Q: How does a nanobody grip a patch of beta strands and loops where greasy side chains lie among polar backbone groups? Burying the former is favorable, but the latter need hydrogen-bond partners to replace water. The target is Hcp, a type VI secretion system secreted protein from Alphaproteobacteria.

Target sequence: MTIFMHYDGIEGEHSLNGEAGYIKLESLGWGMSRASGAVRAGLRARTEPAVTEVTCTKVSDTSTIGLLTEGFTGKFDRMVTISFVRQGTGMLLPYLVYTLGEAGIASFQHSSAGDGVPMESFAINFTTIDIKYTAYGDDLTGVSANILYNVATGD

Starting nanobody: QVQLQESGGGSVQAGGSLKLSCAASGRTGSIENVGWFRQAPGQDREFVATILWWGLAFYADSVKGRFTISRDNAKNTGYLQMNSLKPEDTAVYYCAALIQDEDDPSVYTLYWGQGTQVTVSS

The two are predicted to dock like this:
């Protein structure tokens, strides 16, 4: 059970064929909320949803400088894919996938304490978020569902 | 109908190299992953390597450092570069791919190829 990130243009720890790098994450956090208005005459006021940036933690690795460079340049034009992956019968099974469009690094924190390994946390800002869950059967057939939300348009 | 066709098998001396290909044809949606498996006579089919569409790859311990899996998404083709071959690598090699249904993109199906023989002589 491992979380991997593919960040467009940033090579991670393992780029076995030289075509793409990937980054191992230790955690991911994201949320959505909708403020509810007071209930009046059986009706609830409609509000727009608010979404958070995606926050991630990782151990420092070969991607650290690339992610810092993105943060300093301030570009928000990348595609970022974060996959929760397990192995079934050897095949890689991405069962929960976040795809972030027009994405970029909004913040980056680096820390180490005591005899621990160096840790990093960072936030990814984005215009679109797609979240796909795939349920795999014993024969490795998969059935997925997704939700796509555009922060700029509110759709 | 989606079909997977392996090619590139054959006979080689120990220490040699072969490159296998696995081409998907027919009504294919997106290929989520490609995998290679092998089966020697009298043995169970064993995992060799797998790769996701964006390049994440895992290998069996017995082939790490010698085999490299790759794929060309534009050609719907997976590859297995096999270097430093040993007689124990002799097997029928099978390609597998998890492929999104063209008509219902929420469905993924695992397809298998027919197999290609690899023989490594001492």
């Amino acid at each position: 059970m491992t979380i991997f990130m593919h960040y467009d243009g940033i090579e991670g720890e393992h780029s076995l064929n030289g075509e793409a790098g990937y980054i191992k994450l230790e955690s991911l956090g994201w949320g959505m909320s909708r403020a509810s208005g007071a209930v009046r005459a059986g009706l609830r006021a409609r509000t727009e949803p608010a979404v958070t940036e995606v926050t991630c933690t990782k151990v420092s690795d070969t991607s650290t400088i690339g992610l810092l460079t993105e943060g300093f340049t301030g570009k928000f034009d990348r595609m970022v894919t974060i996959s929760f992956v397990r192995q079934g019968t050897g095949m890689l099974l991405p069962y929960l996938v976040y795809t972030l469009g027009e994405a970029g690094i909004a913040s980056f924190q680096h820390s180490s304490a005591g005899d621990g390994v160096p840790m990093e946390s960072f936030a990814i800002n984005f215009t679109t978020i797609d979240i796909k869950y795939t349920a795999y059967g014993d024969d490795l057939t998969g059935v997925s569902a997704n939700i796509l939300y555009n922060v700029a348009t509110g759709d | 109908q989606v079909q997977l066709q392996e090619s590139g098998g054959g006979s080689v001396q120990a220490g040699g190299s072969l490159k296998l290909s696995c081409a998907a044809s027919g009504r294919t949606g997106s290929i989520e992953n490609v995998g290679w498996f092998r089966q020697a006579p009298g043995q169970d089919r064993e995992f060799v390597a797998t790769i996701l569409w964006w390049g994440l790859a895992f290998y069996a311990d017995s082939v790490k450092g010698r085999f490299t899996i790759s794929r060309d998404n534009a050609k719907n083709t997976g590859y297995l570069q096999m270097n430093s071959l040993k007689p124990e690598d002799t097997a029928v090699y099978y390609c597998a791919a998890l492929i999104q249904d063209e008509d219902d993109p929420s469905v993924y199906t695992l397809y298998w190829g027919q197999g290609t023989q690899v023989t490594v002589s001492s």

A: Every structure and binding outcome here is predicted, and none is measured. Numbering runs sequentially along each chain, without an antibody scheme. At the start, the nanobody's CDR1, CDR2 and framework surround Hcp's stretch from Thr89 to Pro94. CDR2 also covers Hcp Phe4 and Tyr22, while CDR3 pairs its backbone with Hcp Gly142 and Ser144.

Q: The first trial mutates the nanobody with L98I and V107L. What happens?

A: In CDR3, Leu98 rests on Hcp Tyr136, and Val107 grazes Hcp Gly142. Predicted affinity is higher with the pair, which is carried forward. Ile98 packs against Hcp Met91 and Leu140, while Leu107 only skims the target. Bridging those hydrophobic side chains may help, though neither mutation is tested alone.

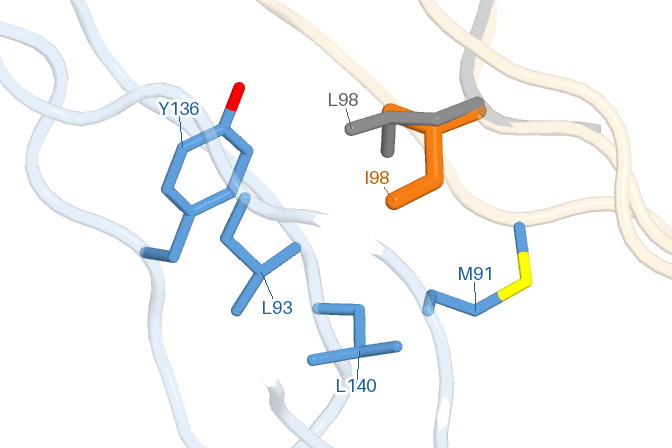
L98I near Hcp Met91, Tyr136 and Leu140, with the old side chain gray, the new one orange and target residues blue. Here and below, any dashes link polar atoms that lie close in one sampled model; the discussion ignores those that don't recur across predictions.

Q: What does L52F do?

A: Leu52, in CDR2, lies against Hcp Leu92 and Pro94. The variant is predicted to bind far worse than the best design so far and is dropped. No reliable binding arrangement emerges; perhaps the rigid ring is too large for the space leucine fills.

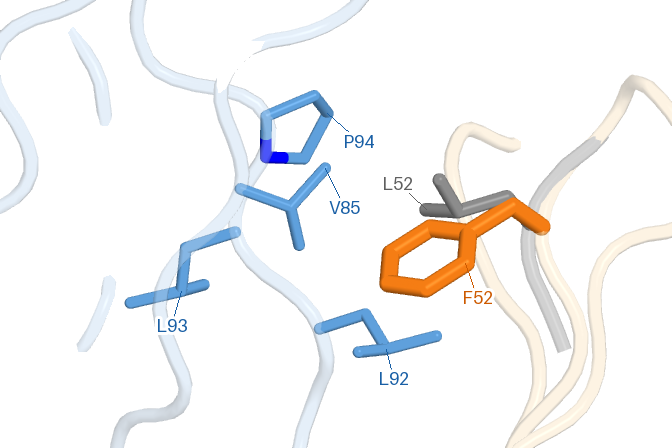
L52F overlaid on the earlier pose, beside Hcp Val85, Leu92 and Pro94.

Q: And G35V, in CDR1?

A: Gly35 lightly brushes Hcp Met91. Valine is predicted to be severely damaging, so glycine stays. Val35 does pack against that methionine, but the nanobody's Phe37 loses it, and CDR2 loses contacts with Hcp Tyr22 and Gln87. Despite gains elsewhere, the added bulk seems to shift how the nanobody sits.

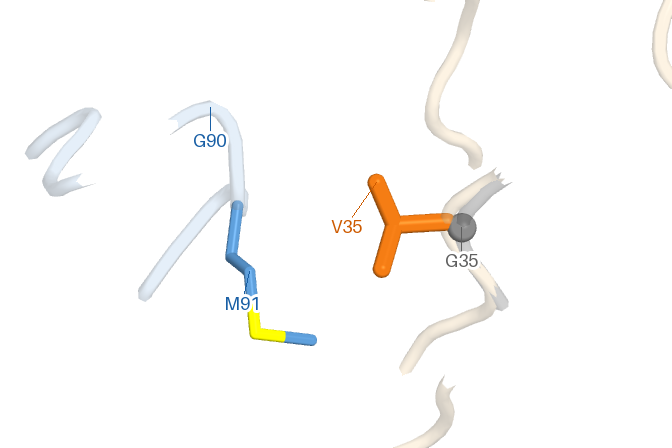
G35V beside Hcp Gly90 and Met91.

Q: How do L52R and L110F fare together?

A: Leu52 contacts Hcp Leu92 and Pro94, and Leu110 in CDR3 contacts Hcp Leu140. Predicted affinity is much lower, and both leucines remain. The complex cannot be modelled with confidence. Burying arginine's charge is a plausible cost, but this trial cannot apportion the blame.

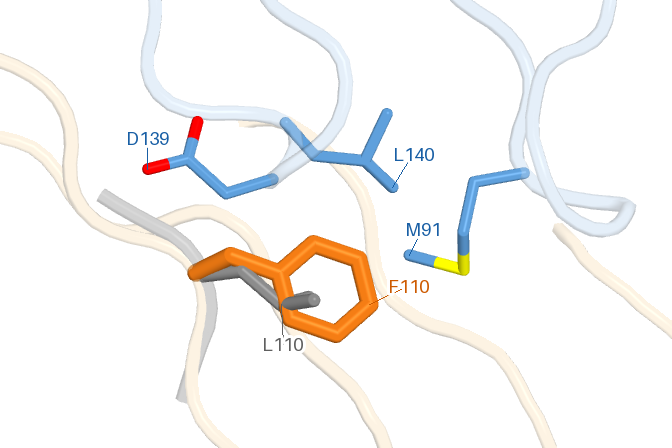
L110F overlaid on the earlier pose, near Hcp Met91 and Leu140.

Q: What about L52V with Y108A?

A: Leu52 has those same partners. Tyr108, in CDR3, hydrogen-bonds to Hcp Lys132, lies against Hcp Thr134 and Gly142, and pairs with that glycine's backbone. This variant is predicted to bind worse and is set aside. Val52 keeps leucine's partners, Ala108 keeps only the backbone bond, and the nanobody's Glu32 leaves Hcp Pro94. Either smaller side chain could loosen the packing.

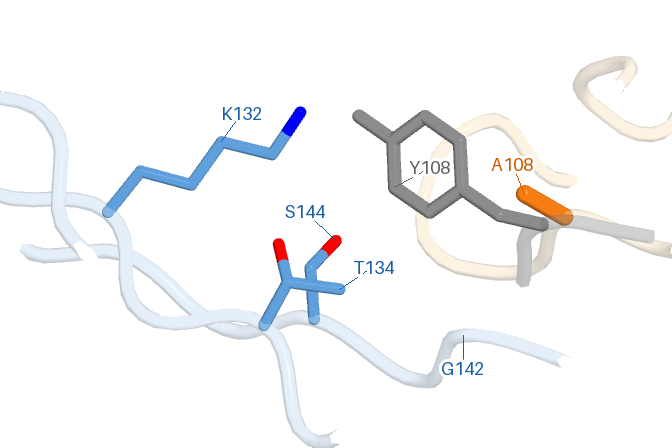
Y108A with Hcp Lys132, Thr134 and Gly142.

Q: What comes of L56S and L107I?

A: Leu56, in CDR2, nestles among Hcp Phe4, Tyr22, Val85 and Leu92, whereas Leu107 skims Hcp Thr141 through Val143. The pair is predicted to be very damaging and is discarded. With no dependable structure, the reason is a guess: small, polar serine may cover that hydrophobic cluster poorly.

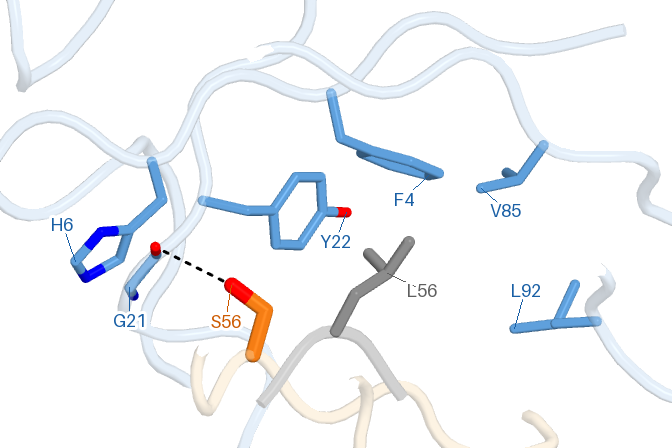
L56S among Hcp Phe4, Tyr22, Val85 and Leu92.

Q: Suppose the mutations are G35E and G55S?

A: Gly35 just reaches Hcp Met91, and Gly55 in CDR2 just reaches Hcp Ala20 and Tyr22. Predicted affinity is far lower, so both glycines stay. Glu35 packs against Hcp Met91 and hydrogen-bonds to the backbone of Hcp Leu92, while Ser55 remains peripheral. However, the nanobody's Phe47, Thr50 and Trp54 lose their contacts with Hcp Gly90, Met91 and Phe4, respectively. As with valine, filling position 35 may crowd its neighbors, although serine could contribute.

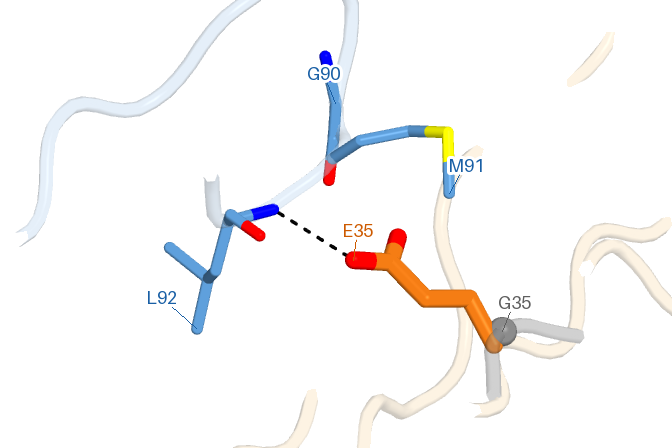
G35E next to Hcp Gly90, Met91 and Leu92.

Q: What is the effect of N33T?

A: Asn33, in CDR1, hydrogen-bonds to the backbone of Hcp Leu92. Threonine is predicted to be advantageous and joins the best design so far. It keeps that bond and adds packing against Hcp Met91 and Leu92, and the nanobody's Thr50 now bonds to the same leucine's backbone. Threonine probably suits this mixed surface by offering a hydroxyl to the backbone and a methyl to the side chains.

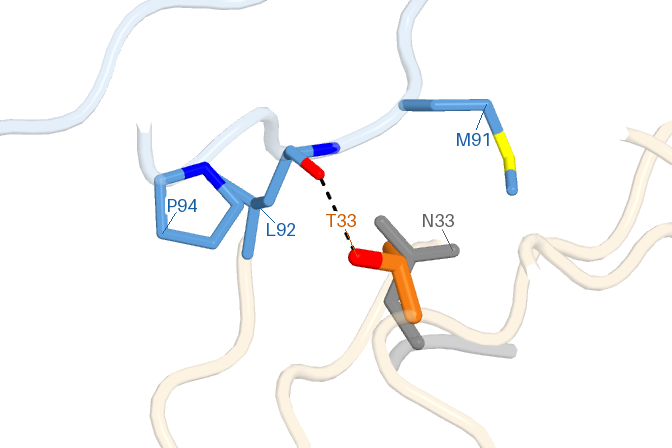
N33T beside Hcp Met91, Leu92 and Pro94.

Q: How about T50Y with P105L?

A: Besides making that bond, Thr50 in CDR2 presses against Hcp Met91 and Leu92. Pro105, in CDR3, hardly meets Hcp Ser144. The variant is predicted to bind much worse and is not kept. Its placement is uncertain. Tyrosine may overfill threonine's space, or losing proline may make CDR3 too flexible.

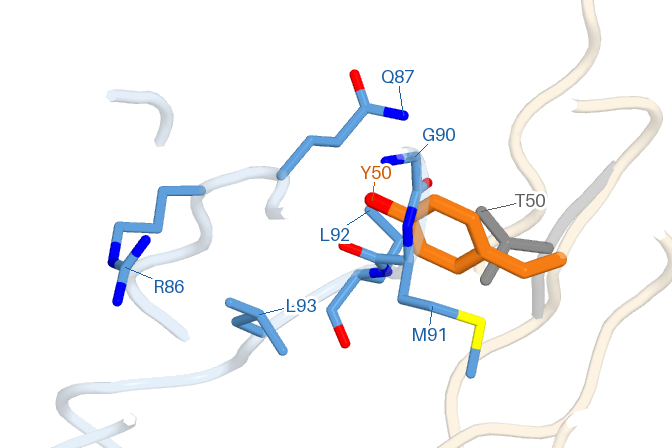
T50Y overlaid on the earlier pose, near Hcp Gln87, Met91 and Leu92.

Q: And T33M together with F58L?

A: Thr33 holds Hcp Met91 and Leu92, while Phe58 in CDR2 covers Hcp Phe4, Gln87 and Leu92. Predicted affinity is much lower, and neither mutation is retained. Met33 touches only Hcp Met91, without the backbone bond, and Leu58 no longer reaches Hcp Phe4. Surrounding contacts also rearrange. The missing hydroxyl is a likely cause, though it is not isolated.

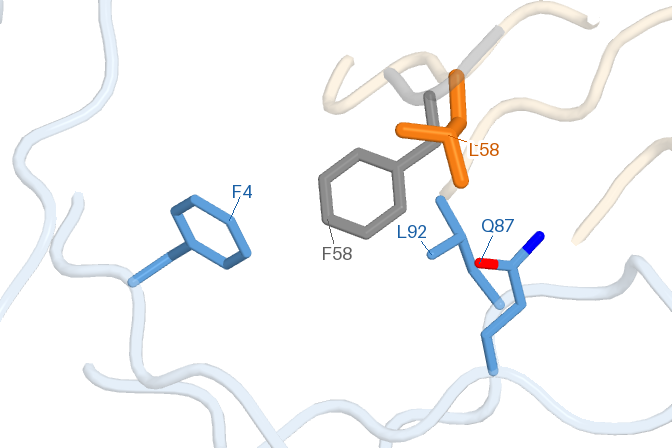
F58L with Hcp Phe4, Gln87 and Leu92.

Q: What does V34I change?

A: Val34, in CDR1, has only glancing contact with Hcp Met91. Isoleucine is predicted to be tolerated, with no clear gain, so valine stays. The contact remains marginal, which suggests that the extra carbon adds little to the interface.

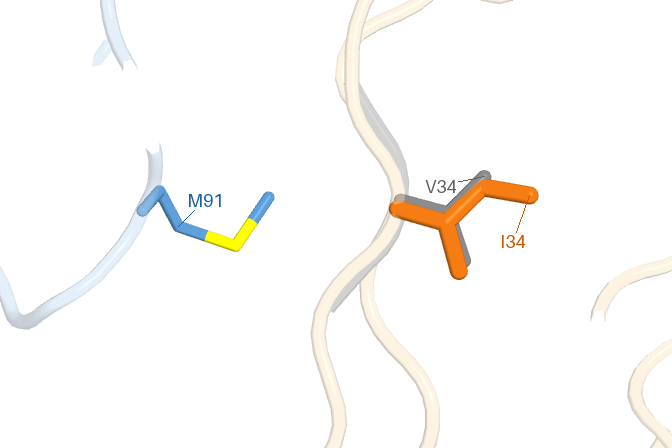
V34I near Hcp Met91.

Q: What about I51V and A57S, in CDR2?

A: Ile51 and Ala57 both sit at the fringe of Hcp Leu92. Predicted affinity is about the same, and the best design so far stands. Both replacements remain at that fringe, so these side chains probably contribute little directly.

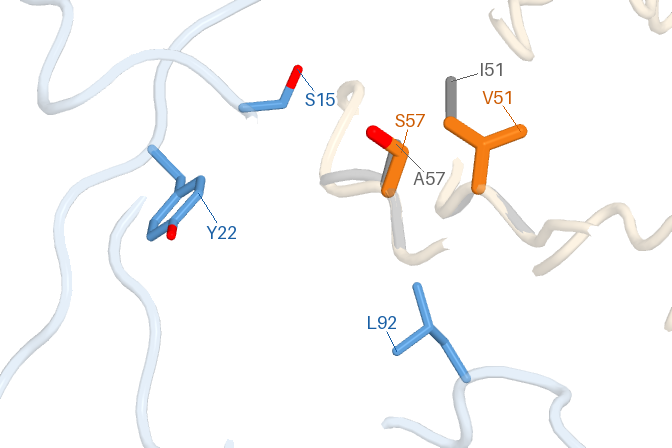
A57S and I51V with Hcp Ser15, Tyr22 and Leu92.

Q: Where do A57T and F58T lead?

A: Ala57 brushes Hcp Leu92, and the Phe58 ring spans Hcp Phe4, Gln87 and Leu92. The pair is predicted to bind about as well, and is not adopted. Both threonines touch the target only lightly, while the nanobody's Leu52 and Leu56 gain contact with Hcp Val85. That repacking may compensate for the ring.

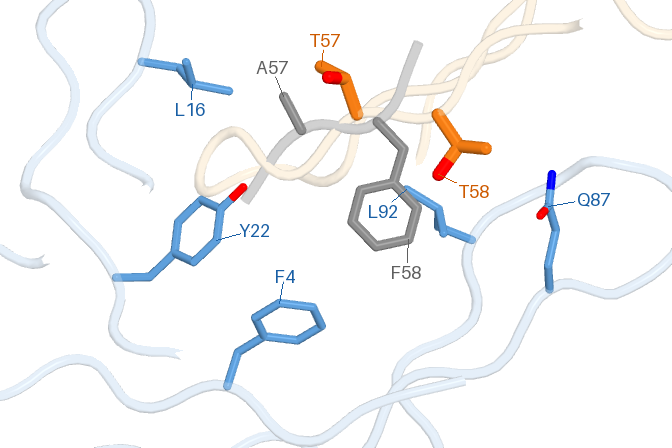
F58T and A57T near Hcp Phe4, Leu16, Gln87 and Leu92.

Q: What does L52R do alone?

A: Leu52 still rests on Hcp Leu92 and Pro94. Arginine is predicted to be strongly damaging and is rejected. Again no trustworthy complex forms, so arginine can cause this without L110F. A long, charged side chain probably fits poorly against this nonpolar surface.

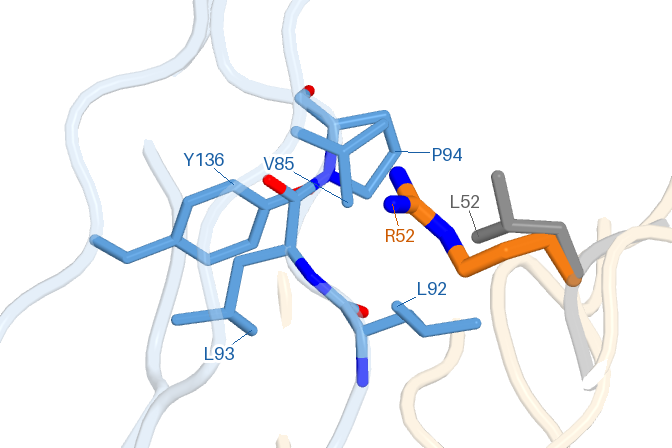
L52R overlaid on the earlier pose, among Hcp Val85, Leu92 and Pro94.

Q: How does Y108D compare?

A: Tyr108 engages Hcp Lys132, Thr134 and Gly142. Aspartate is predicted to be tolerated, leaving things about level, and tyrosine stays. Asp108 retains the packing and backbone bond with Hcp Gly142 but loses the other partners. The ring therefore looks dispensable. Attraction to Hcp Lys132 might compensate, although no salt bridge appears.

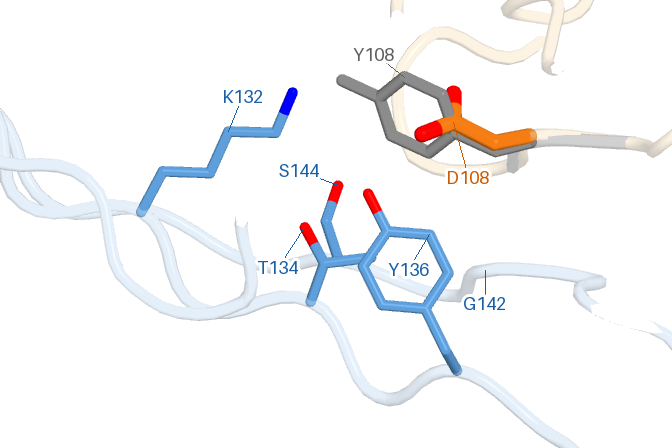
Y108D beside Hcp Lys132, Thr134 and Gly142.

Q: What follows from W54T and L110Y?

A: Trp54, in CDR2, lies across Hcp Phe4, His6 and Tyr22 and hydrogen-bonds to Hcp Ser83. Leu110 meets Hcp Leu140. Predicted affinity is lower, so neither mutation is carried on. Thr54 merely grazes Hcp Ala20, whereas Tyr110 keeps Hcp Leu140 and adds Hcp Met91. Losing tryptophan's broad face seems the likelier cause, though the mutations are not separated.

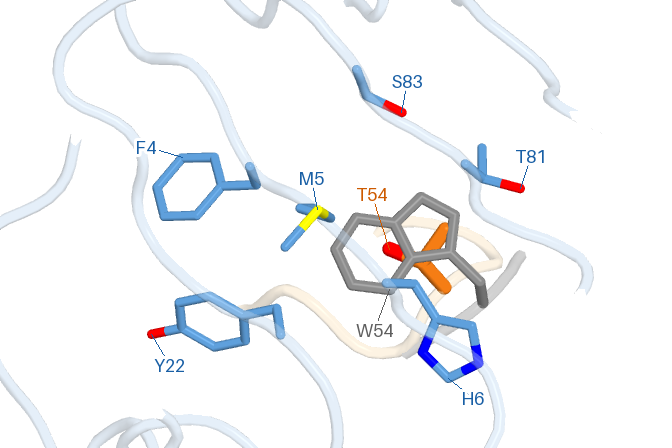
W54T with Hcp Phe4, His6, Tyr22 and Ser83.

Q: And T33F with L107G?

A: Thr33 packs against Hcp Met91 and Leu92 and bonds to the latter's backbone, while Leu107 now rests on Hcp Val143. This variant is predicted to bind far worse and is dropped. It has no convincing docked position. Phenylalanine adds bulk and lacks the hydroxyl, and glycine may slacken CDR3; either could matter.

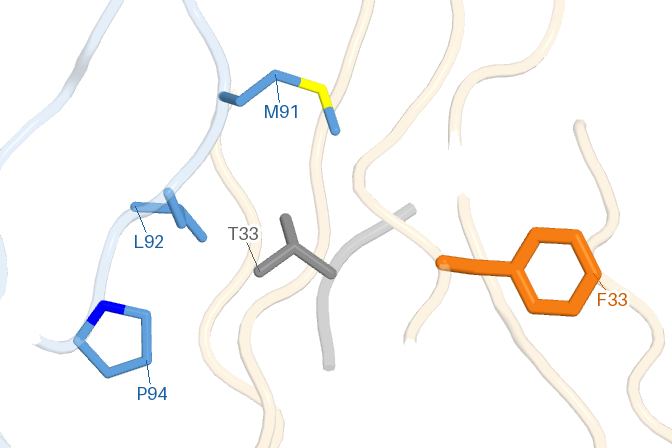
T33F overlaid on the earlier pose, beside Hcp Met91, Leu92 and Pro94.

Q: What happens with L56I and F58A?

A: Leu56 contacts Hcp Phe4, Tyr22 and Leu92, and Phe58 contacts Hcp Phe4, Gln87 and Leu92. The pair is predicted to bind better and is kept. Ile56 holds Hcp Phe4 and Tyr22, while Ala58 scarcely reaches the target. Elsewhere in the nanobody, Glu32 gains a hydrogen bond to Hcp Tyr136, Leu52 reaches Hcp Val85 and Trp53 meets Hcp Pro94, though Trp54 leaves Hcp Phe4 and Tyr22. Less bulk may let CDR2 settle differently, but neither mutation can be credited alone.

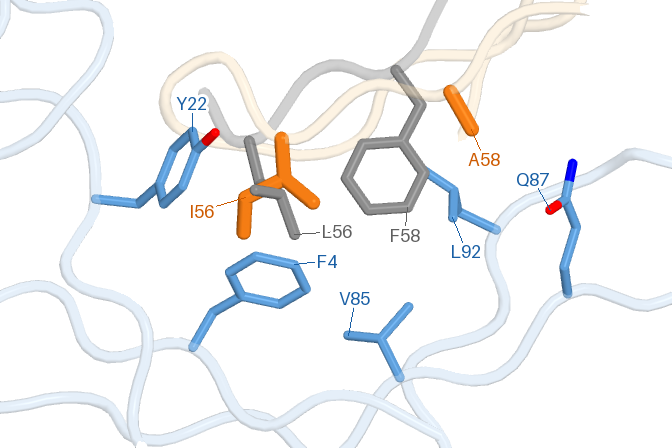
L56I and F58A among Hcp Phe4, Tyr22, Gln87 and Leu92.

Q: Which design is best overall?

A: The one carrying N33T, L56I, F58A, L98I and V107L. Its predicted affinity is far higher than the starting nanobody's, and its interface is modelled with confidence.

Final nanobody: QVQLQESGGGSVQAGGSLKLSCAASGRTGSIETVGWFRQAPGQDREFVATILWWGIAAYADSVKGRFTISRDNAKNTGYLQMNSLKPEDTAVYYCAAIIQDEDDPSLYTLYWGQGTQVTVSS

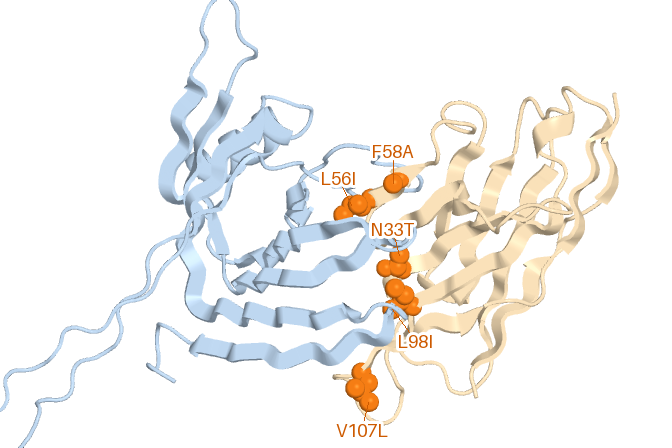
The final complex, with Hcp pale blue, the nanobody pale orange and side chains that differ from the start as orange spheres.

Q: So what does this target want from a binder?

A: The predictions favor a close fit around Hcp Met91 and Leu92. Threonines at nanobody positions 33 and 50 combine packing with hydrogen bonds to the target's backbone, while the nanobody's Phe37, Ala96 and Ile98 surround the methionine. In CDR2, the favored residues are leucine at 52, a broad aromatic at 54 and an aliphatic side chain at 56; position 58 needs no ring. In CDR3, aliphatic residues at 98 and 110 cover Hcp Leu140, and positions 106 and 108 pair with the target through their backbones, with tyrosine or aspartate accepted at 108.

The predictions argue against an aromatic ring or positive charge at 52 and against filling the space at Gly35. Less certainly, because those mutations come in pairs, they disfavor bulk at 33 or 50 and small polar residues at 54 or 56.